The binder, an antibody Fv, covers a largely nonpolar surface on a nitrogen fixation protein from Alphaproteobacteria. A helix runs into a proline-rich loop, beside a patch of leucine and valine and a short segment bearing both positive and negative charges. VH lies mainly along the loop, while VL spans the helix, the patch and the charged segment.

Target sequence: MTTLTCPSAPASPGAVLLGMKGAEGRIVPLRTRMEVDAEFLASASRQGPPEARMRFASPCRSEGCAQWTGTACGIIQRVLDHIDRLPDPPLLAETLPPCTIRQSCRWFSDRGRPACAACDLVVTDQVAAGS

Starting binder: VH: QVQLVQSGAEVKKPGASVKVSCKASGYNFLDGYLHWVRQAPGQGLEWMGRIKPESGKTKYAPRLQDRVTMTRDTSTSTVYMELSSLRSEDTAVYYCARLNSFSRSYWGQGTTVTVSS VL: DVVMTQSPLSLPVTLGQPASISCKSSQSLQLLGHLHMLNWFQQRPGQSPRRLIYWASRRDSGVPDRFSGSGSGTDFTLKISRVEAEDVGVYYCMQDLQFPMTFGQGTRLEIK

Structure prediction before any mutation:
């Protein structure tokens, strides 16, 4: 059995830091994996929730996650629905951005390339409030 | 290079129809949307609607929905905007535009449509 | 429909000086809690419009860095840090959060 990876996980010890919010409001990926511990998170939390500025990965909890719809991740589903309603939805890039977790990514498994095109627009603090 | 080239100026009487063409080149015509925006003399910009060239699906501004039709021809990479039951207030420059957020905007040169009694 | 209100409608500016244009929307332009679906366009005399800014603050390719956008929710600003002669024209804000797309009435920038 293969556990899929949540690409927008809560800031918890043992999570992998995937990227940081850049000046343009998009998540900029780190070049290397960085597993975080409680000390890192305590420091990061001094400036508010780390999920407002950072993107984390951890194993998808599926039915153990408040965002689970019963069959899929509700976060990426809602994100893509909002984008699809736009008068001029963003185009899928001709090549997808590099991603170190794509093969095990919950969002890629659920929605494919559209999920990857929208991924860097997601700020975890702003979409994960329903936990 | 991306180009949007529109058909020439038109003079019409009230009650007639006009059909403006917009030929696209320099990118994959089936990617994204093309929009129509008009500008009456000395006035601001008004969005008229959009078409998705891949599917032909359209969405129109509610004010114009009963008079505007947008179509495309994928074999010539061309979109069309037809406005019927013309009135003097339809006198404007009509632009086609590609407004993709991850790319720069591209605009046709504009087509002047004059409606006079 | 989302109403977009610009001020001022006429903006005379001395060359080399800053300029600032306000745009207010009748409802929030926020997407996904943090993005703002607000665009700025420039139309030089006799030309087609061109986009300067999208998502409130992102410059389009080829747009000089003297142009900057800011704001959130319903209140947005376009700034020109040092006005040049080529900046003469009309500036429009536009929302692309929901149908129909709507523009502000425009701000005419002129050199004193």
């Amino acid at each position: 059995m293969t556990t899929l990876t949540c690409p927008s996980a809560p800031a918890s010890p043992g999570a992998v830091l995937l990227g940081m919010k850049g000046a343009e409001g998009r998540i900029v990926p780190l070049r290397t994996r960085m597993e975080v511990d409680a000390e890192f998170l305590a420091s990061a939390s001094r400036q508010g929730p780390p999920e407002a500025r950072m993107r984390f990965a951890s194993p998808c909890r599926s039915e153990g996650c408040a965002q689970w719809t019963g069959t899929a991740c509700g976060i990426i589903q809602r994100v893509l629905d909002h984008i699809d309603r736009l008068p001029d939805p963003p185009l899928l890039a001709e090549t997808l951005p590099p991603c170190t977790i794509r093969q095990s990514c919950r969002w890629f498994s659920d929605r494919g390339r559209p999920a990857c095109a929208a991924c860097d627009l997601v700020v975890t603090d702003q979409v994960a409030a329903g936990s | 290079q991306v180009q949007l080239v529109q058909s020439g100026a038109e003079v019409k009487k009230p009650g007639a129809s006009v059909k403006v063409s917009c030929k696209a080149s320099g990118y994959n015509f089936l990617d994204g949307y093309l929009h129509w925006v008009r500008q009456a003399p000395g006035q601001g910009l008004e969005w008229m609607g959009r078409i998705k060239p891949e599917s032909g699906k359209t969405k129109y501004a509610p004010r114009l929905q009963d008079r505007v039709t947008m179509t495309r021809d994928t074999s010539t990479s061309t979109v069309y905007m037809e406005l019927s039951s013309l009135r003097s207030e339809d006198t404007a420059v009509y632009y086609c535009a590609r407004l993709n957020s991850f790319s720069r905007s591209y605009w046709g040169q504009g087509t002047t449509v004059t409606v006079s009694s | 429909d989302v109403v977009m209100t610009q001020s001022p409608l006429s903006l005379p500016v001395t060359l080399g000086q800053p300029a600032s244009i306000s745009c207010k929307s009748s409802q929030s332009l926020q997407l996904l809690g943090h993005l703002h679906m607000l665009n700025w366009f420039q139309q030089r005399p006799g030309q087609s419009p061109r986009r300067l800014i999208y998502w409130a603050s992102r410059r389009d390719s080829g747009v000089p860095d003297r142009f900057s956008g800011s704001g959130s929710g319903t209140d947005f600003t376009l700034k020109i840090s040092r006005v040049e002669a080529e900046d003469v024209g009309v500036y429009y804000c536009m929302q692309d959060l929901q149908f129909p797309m709507t523009f502000g009435q425009g701000t005419r920038l002129e050199i004193k």

All structures and binding effects described here are predicted by computation, not measured in a laboratory. Numbering is sequential along each chain, and binder residues always carry VH or VL. Each design is built on, and compared with, the best one so far, called the parent.

## Design 1: VL H36N

With VL H36N on the binder, predicted binding goes up relative to the starting parent. Neither histidine nor asparagine at this CDR-L1 position keeps a steady contact with the target. Elsewhere, VL R58 stops packing against target R26, but the contacts offer no clear explanation for the gain. This design becomes the parent.

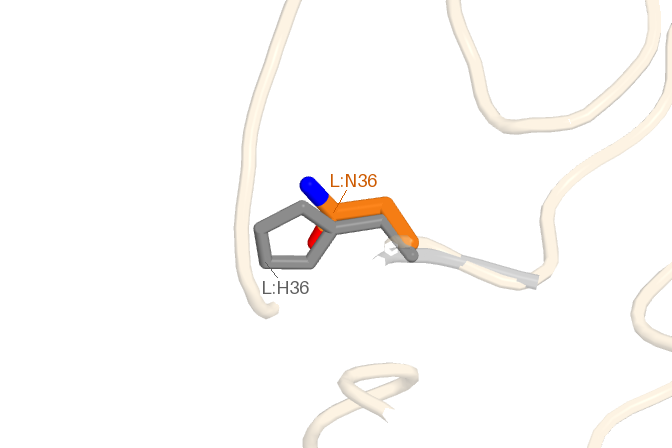
VL H36N, with the old side chain gray and the new one orange; target residues, blue in close-ups, are too distant to be drawn here. Dashes in these pictures mark polar contacts in a single prediction; some don't hold up in repeat predictions, and the text doesn't count them.

## Design 2: VH R104K

The model says VH R104K leaves the interface about as strong as the parent's. The mutation preserves a positive charge in CDR-H3, and neither side chain consistently reaches the target. A new hydrogen bond from VL H34 to the backbone of target G25 brings no evident benefit, and the parent stays.

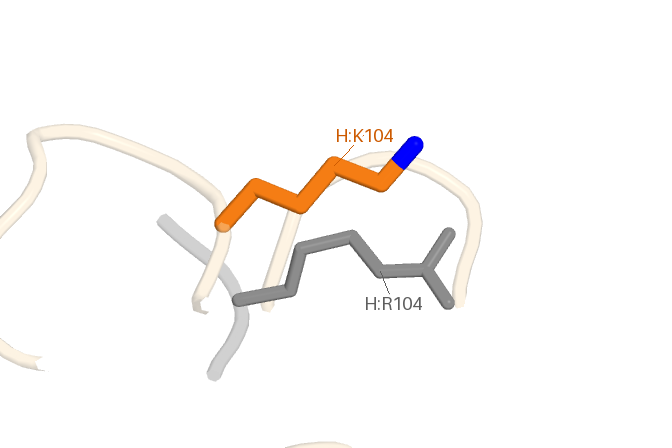
VH R104K, with no target residue near enough to draw.

## Design 3: VH H35F

Against the parent, VH H35F is predicted to bind far more weakly. The CDR-H1 histidine rests against target D88, whereas the phenylalanine variant cannot be placed on the target with confidence. A larger ring with no hydrogen-bonding groups is probably a poor neighbor for a carboxylate. Histidine is retained.

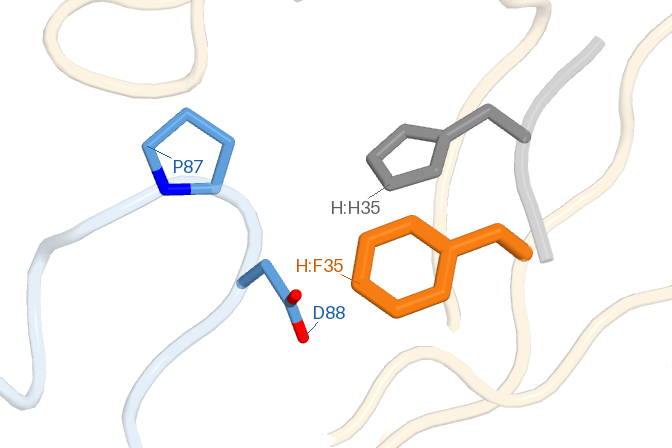
VH H35F beside target P87 and D88.

## Design 4: VL R58N

With VL R58N, modelled target engagement is greatly improved relative to the parent. The CDR-L2 arginine forms a salt bridge with target E24 but also sits near the positive charge of target R26. Asparagine still lies against E24 while giving up both charge interactions, and VH H35 gains a hydrogen bond to target D88.

Relief from repulsion plausibly outweighs the lost salt bridge, which shows why a charge pair should be judged together with its neighbors. This design becomes the parent.

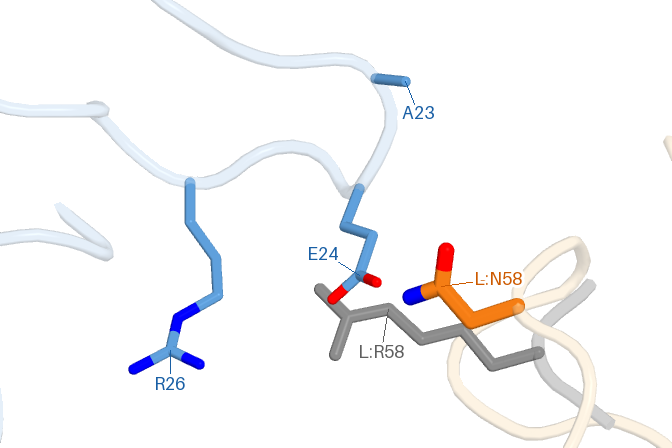
VL R58N with target A23, E24 and R26.

## Design 5: VL M101I

For VL M101I, the computed call is no real difference. Methionine and isoleucine at this CDR-L3 position both press against target P87, so either medium-sized hydrophobic side chain seems able to cover the proline ring. The parent keeps methionine.

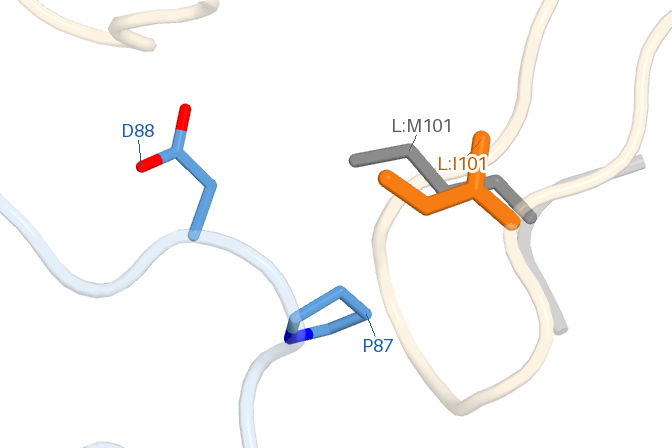
VL M101I beside target P87 and D88.

## Design 6: VL L97D

VL L97D is predicted to be a large impairment. The CDR-L3 leucine only grazes target R85, L86 and P87, and aspartate still brushes the latter two. Farther off, VH Y33 loses its packing against target D88, as does VH F102 against target P90.

A carboxylate may be costly in these mostly nonpolar surroundings, or leucine may help support the binder's own loops. Sparse contact does not make a position free to change. The mutation is dropped.

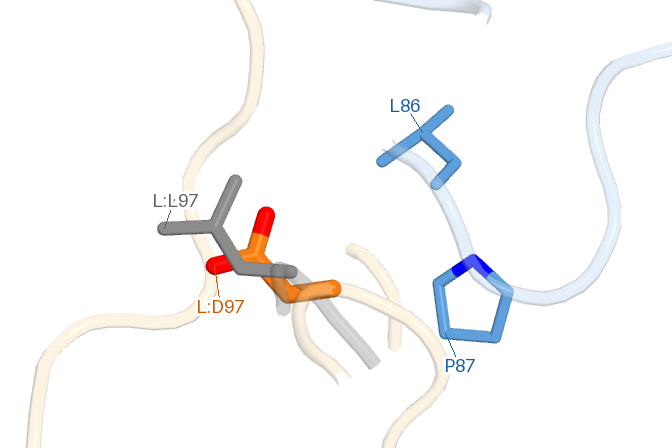
VL L97D near target L86 and P87.

## Design 7: VL L32Y

VL L32Y sends predicted binding sharply down from the parent. This CDR-L1 leucine nestles among target V79, H82 and L121, where the helix meets the hydrophobic patch. The variant yields no reliable bound structure, so the cause is uncertain, but tyrosine may be too bulky for the space. Leucine stays.

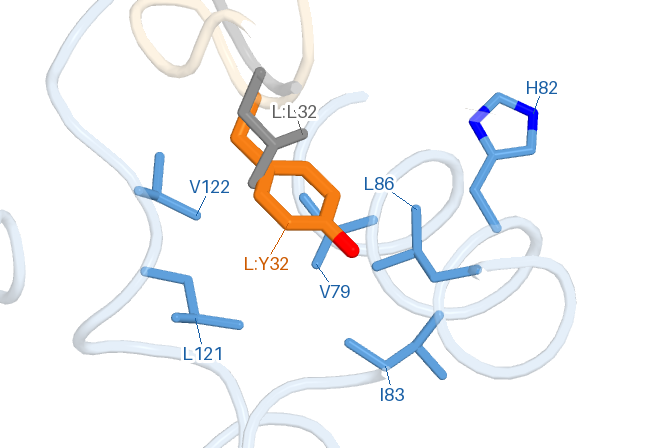
VL L32Y among target V79, H82, I83, L86, L121 and V122.

## Design 8: VL L32F and VL N58S

The model says VL L32F with VL N58S greatly weakens the interface. Phenylalanine keeps contact with target V79 and H82 but trades L121 for I83. Serine stays against target E24 and hydrogen-bonds to it, while VH Y33 loses contact with target D88.

An aromatic ring that no longer bridges the helix and the patch would be consistent with the tyrosine result, although the two mutations cannot be separated here. Neither is kept.

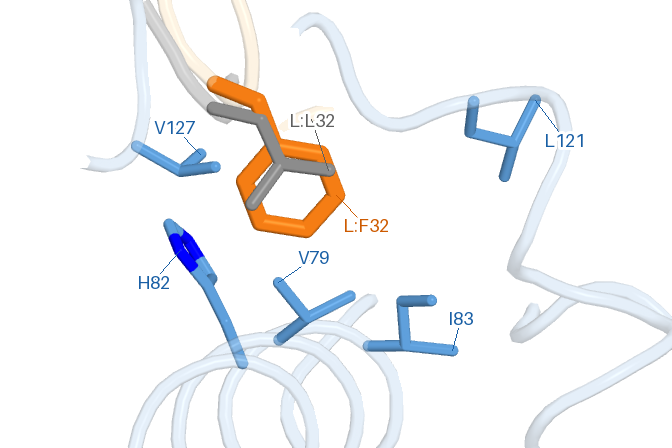
VL L32F with target V79, H82, I83, L121 and V127.

## Design 9: VH R98K and VL L31Y

Compared with the parent, VH R98K plus VL L31Y is much weaker in predicted binding. Arginine and lysine at VH 98 both make only glancing contact with target L91. Tyrosine at VL 31 retains leucine's contacts with target H82 and L86, and adds both packing against I83 and a hydrogen bond to its backbone.

However, VL L32 loses target H82, VL W55 loses target R26, and VH Y33 loses target D88. The local additions may come at the expense of the wider fit, though either mutation could be responsible. The parent stands.

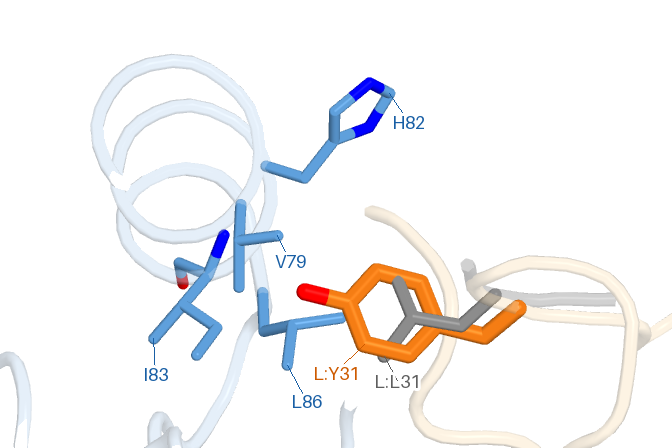
VL L31Y alongside target V79, H82, I83 and L86.

## Design 10: VH N100T

Predicted target engagement with VH N100T is comparable to the parent's. Both small polar side chains lean on target L91 from CDR-H3. Packing lapses between VH F102 and target P90 and between VL W55 and target R26, apparently at little net cost. Asparagine remains.

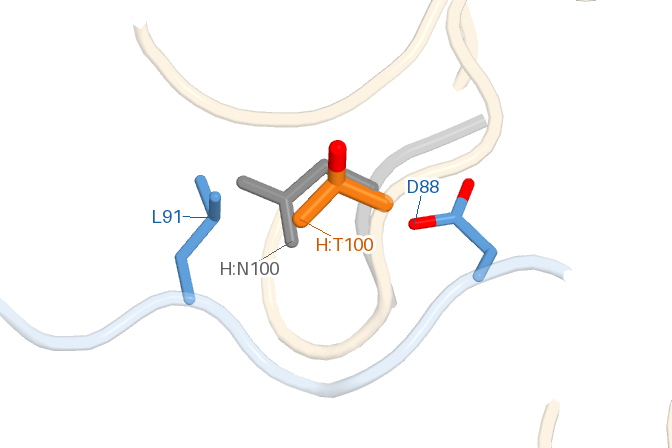
VH N100T with target D88 and L91.

## Design 11: VL L31V and VL L32Q

For VL L31V with VL L32Q, the computed call is far worse. Together, the parent's leucines cover target V79, H82, L86 and L121, and no dependable placement emerges for the variant. Valine shortens one side chain and glutamine makes the other polar. Either could erode the hydrophobic fit, and neither is carried forward.

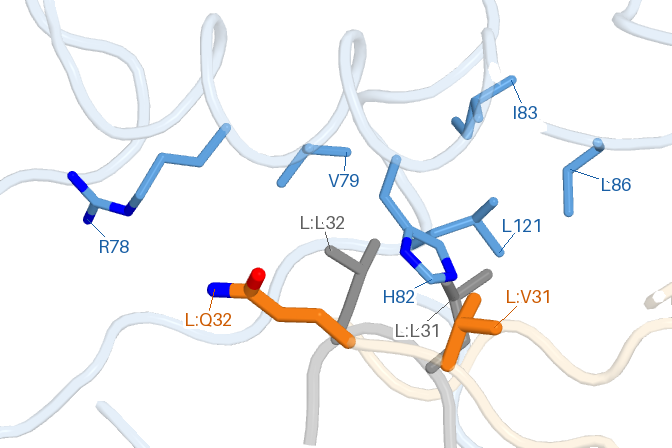
VL L31V and VL L32Q with target R78, V79, H82, I83, L86 and L121.

## Design 12: VH R104D and VL M101I

VH R104D with VL M101I is predicted to be a large improvement. Isoleucine takes over methionine's contact with target P87, and VH 104 has no lasting target contact before or after. Nearby, VH N100 now meets target D88 and hydrogen-bonds both to it and to the backbone of P89. VH F102 gives up packing against target R26, and VL M37 against target L86.

VL M101I alone makes little difference on this same parent, so the gain points to VH R104D or to the combination. Reversing the charge, which lysine preserves, may settle CDR-H3 differently against the target loop. Both mutations enter the new parent.

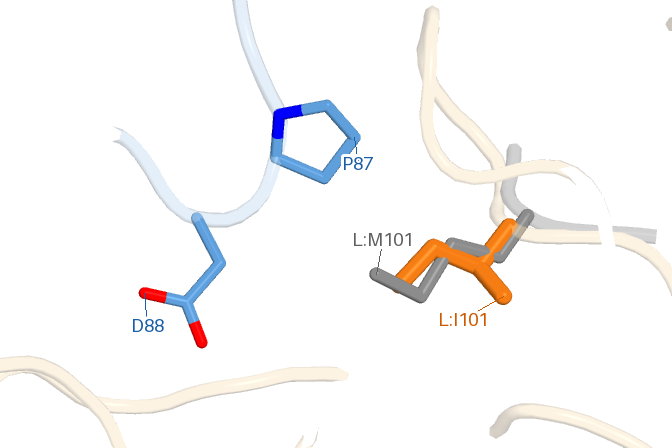
VL M101I next to target P87 and D88.

## Design 13: VH N100Y and VL L31H

With VH N100Y and VL L31H on the binder, predicted binding falls steeply. Tyrosine lies against target P90 and L91 and hydrogen-bonds to the L91 backbone, but it loses asparagine's bond to P89 and holds D88 through its own backbone only. Histidine keeps leucine's contacts with target H82 and L86 and adds I83.

Among other shifts, VH F102 leaves target L86 and P89, and VH D31 approaches the like charge of target E94. This suggests a less favorable seating of VH, though neither mutation is tested alone. Both are dropped.

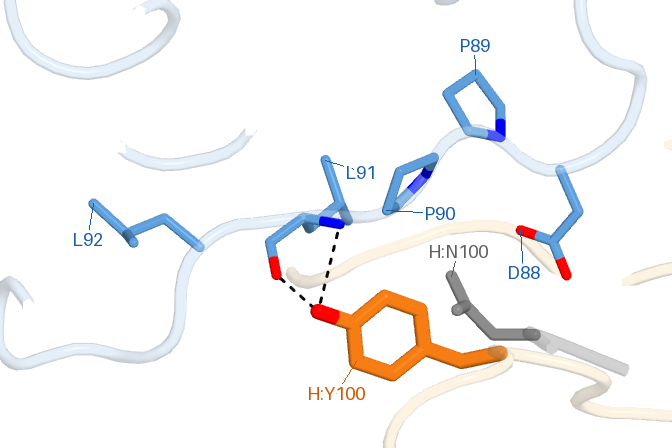
VH N100Y along target D88, P89, P90, L91 and L92.

## Design 14: VL I101Y

The model says VL I101Y severely weakens the interface. Isoleucine sits against target P87, while the tyrosine variant has no trustworthy bound arrangement. Since methionine and isoleucine both serve here, the site probably accepts a moderate aliphatic side chain but not a large, rigid ring. The parent is unchanged.

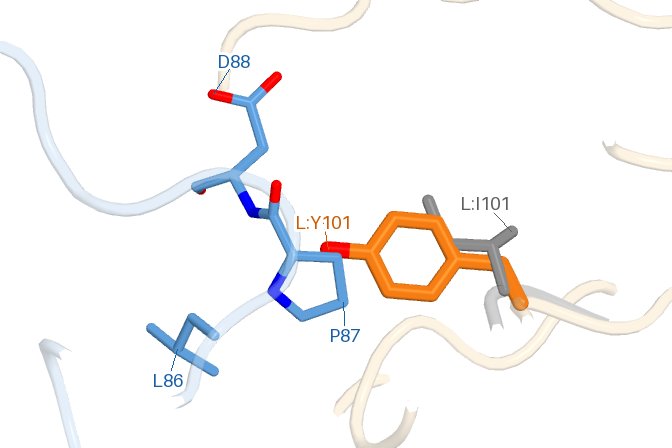
VL I101Y laid onto the parent's pose, with target L86, P87 and D88.

## Design 15: VH R50I

Next to the parent, VH R50I is expected to bind far more weakly. The CDR-H2 arginine donates a hydrogen bond to the backbone of target P87. Isoleucine has neither the reach nor a side-chain donor, a likely reason for the drop, although the variant's position on the target is unresolved. Arginine is kept.

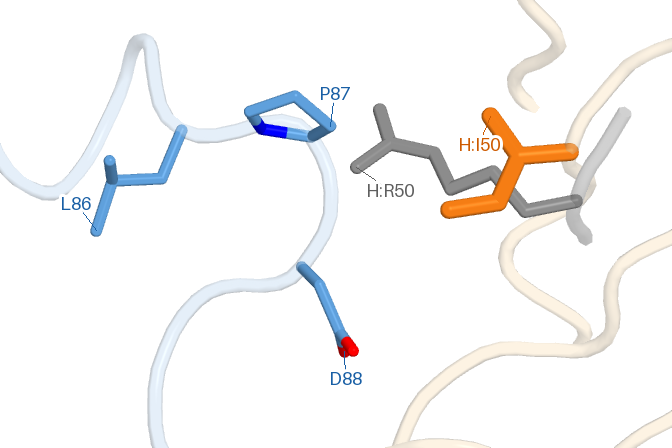
VH R50I near target L86, P87 and D88.

## Design 16: VH F102N

VH F102N reduces modelled target engagement relative to the parent. The CDR-H3 phenylalanine spreads across target L86, P89, P90 and L121, and its backbone hydrogen-bonds to target R26. Asparagine retains only P90, and VH N100 loses its bonds to target D88 and P89.

New packing elsewhere, including VL M37 against target L86, does not make up the difference. The ring probably both covers nonpolar surface and steadies its own loop. Phenylalanine stays.

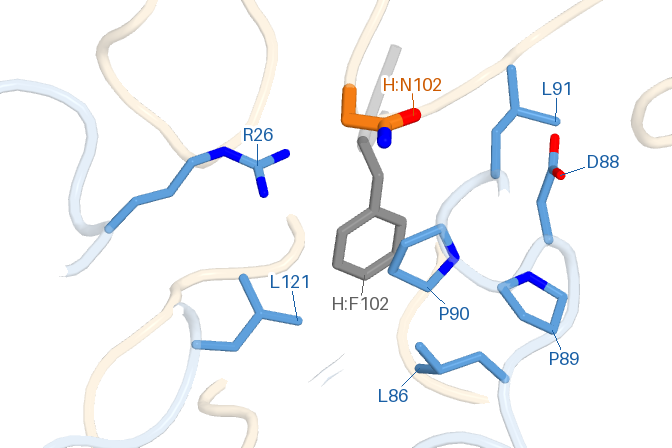
VH F102N with target R26, L86, D88, P89, P90, L91 and L121.

## Design 17: VL L32I

For VL L32I, the computed call is much worse. Leucine touches target V79, H82 and L121, but its isomer gives no convincing complex. Size and hydrophobicity hardly change, so shape is the likely issue: isoleucine branches closer to the backbone and may not fit the same recess. The mutation is not kept.

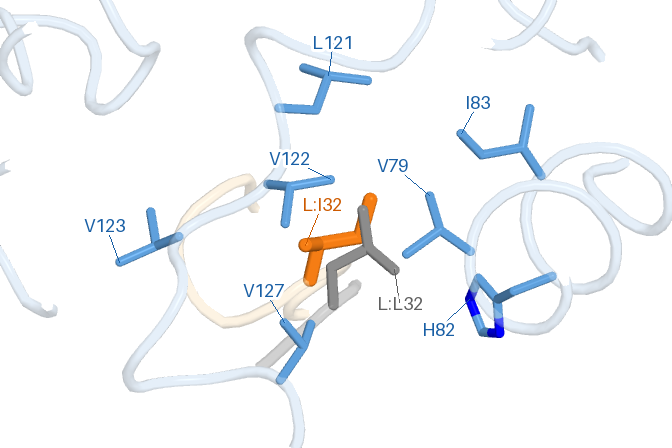
VL L32I among target V79, H82, I83, L121, V122, V123 and V127.

## What the predictions favor

Design 12 is the best of the series, with predicted binding far better than the start. It carries VH R104D, VL H36N, VL R58N and VL M101I.

Final binder: VH: QVQLVQSGAEVKKPGASVKVSCKASGYNFLDGYLHWVRQAPGQGLEWMGRIKPESGKTKYAPRLQDRVTMTRDTSTSTVYMELSSLRSEDTAVYYCARLNSFSDSYWGQGTTVTVSS VL: DVVMTQSPLSLPVTLGQPASISCKSSQSLQLLGHLNMLNWFQQRPGQSPRRLIYWASNRDSGVPDRFSGSGSGTDFTLKISRVEAEDVGVYYCMQDLQFPITFGQGTRLEIK

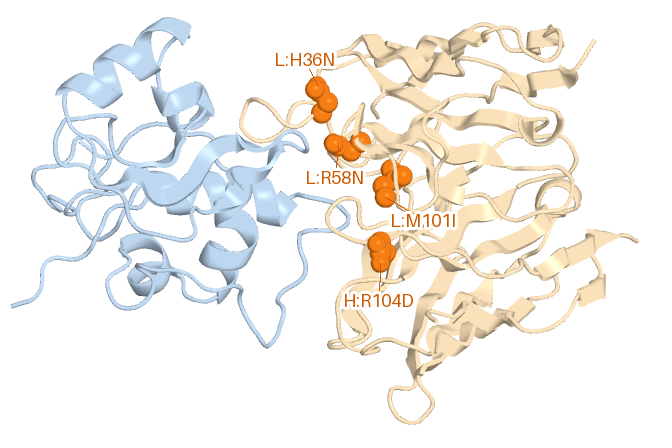
The whole final complex, with the target pale blue, the binder pale orange and the side chains that differ from the start as orange spheres.

Over target V79, H82, L86 and L121, the predictions favor leucines at VL 31 and VL 32. VL 32 is especially selective, tolerating neither tyrosine nor isoleucine. The case for VL 31 is less direct, because its replacements all come with a second mutation.

Along the proline-rich loop, they favor nonpolar cover combined with well-placed hydrogen bonds. VH F102 supplies a broad aromatic face, and isoleucine or methionine at VL 101 covers target P87. VH R50 bonds to the loop's backbone, while VH H35 and VH N100 bond to target D88. Threonine at VH 100 is comparable in an earlier parent that lacks asparagine's bond to D88.

Beside target E24 and R26, neutral asparagine at VL 58 is preferred to arginine. Away from direct contact, the predictions favor VL N36 and, at least alongside VL I101, VH D104. They argue against aromatic rings at VL 32 or VL 101, aspartate at VL 97, asparagine at VH 102, and nonpolar replacements for the hydrogen-bonding side chains at VH 35 and VH 50.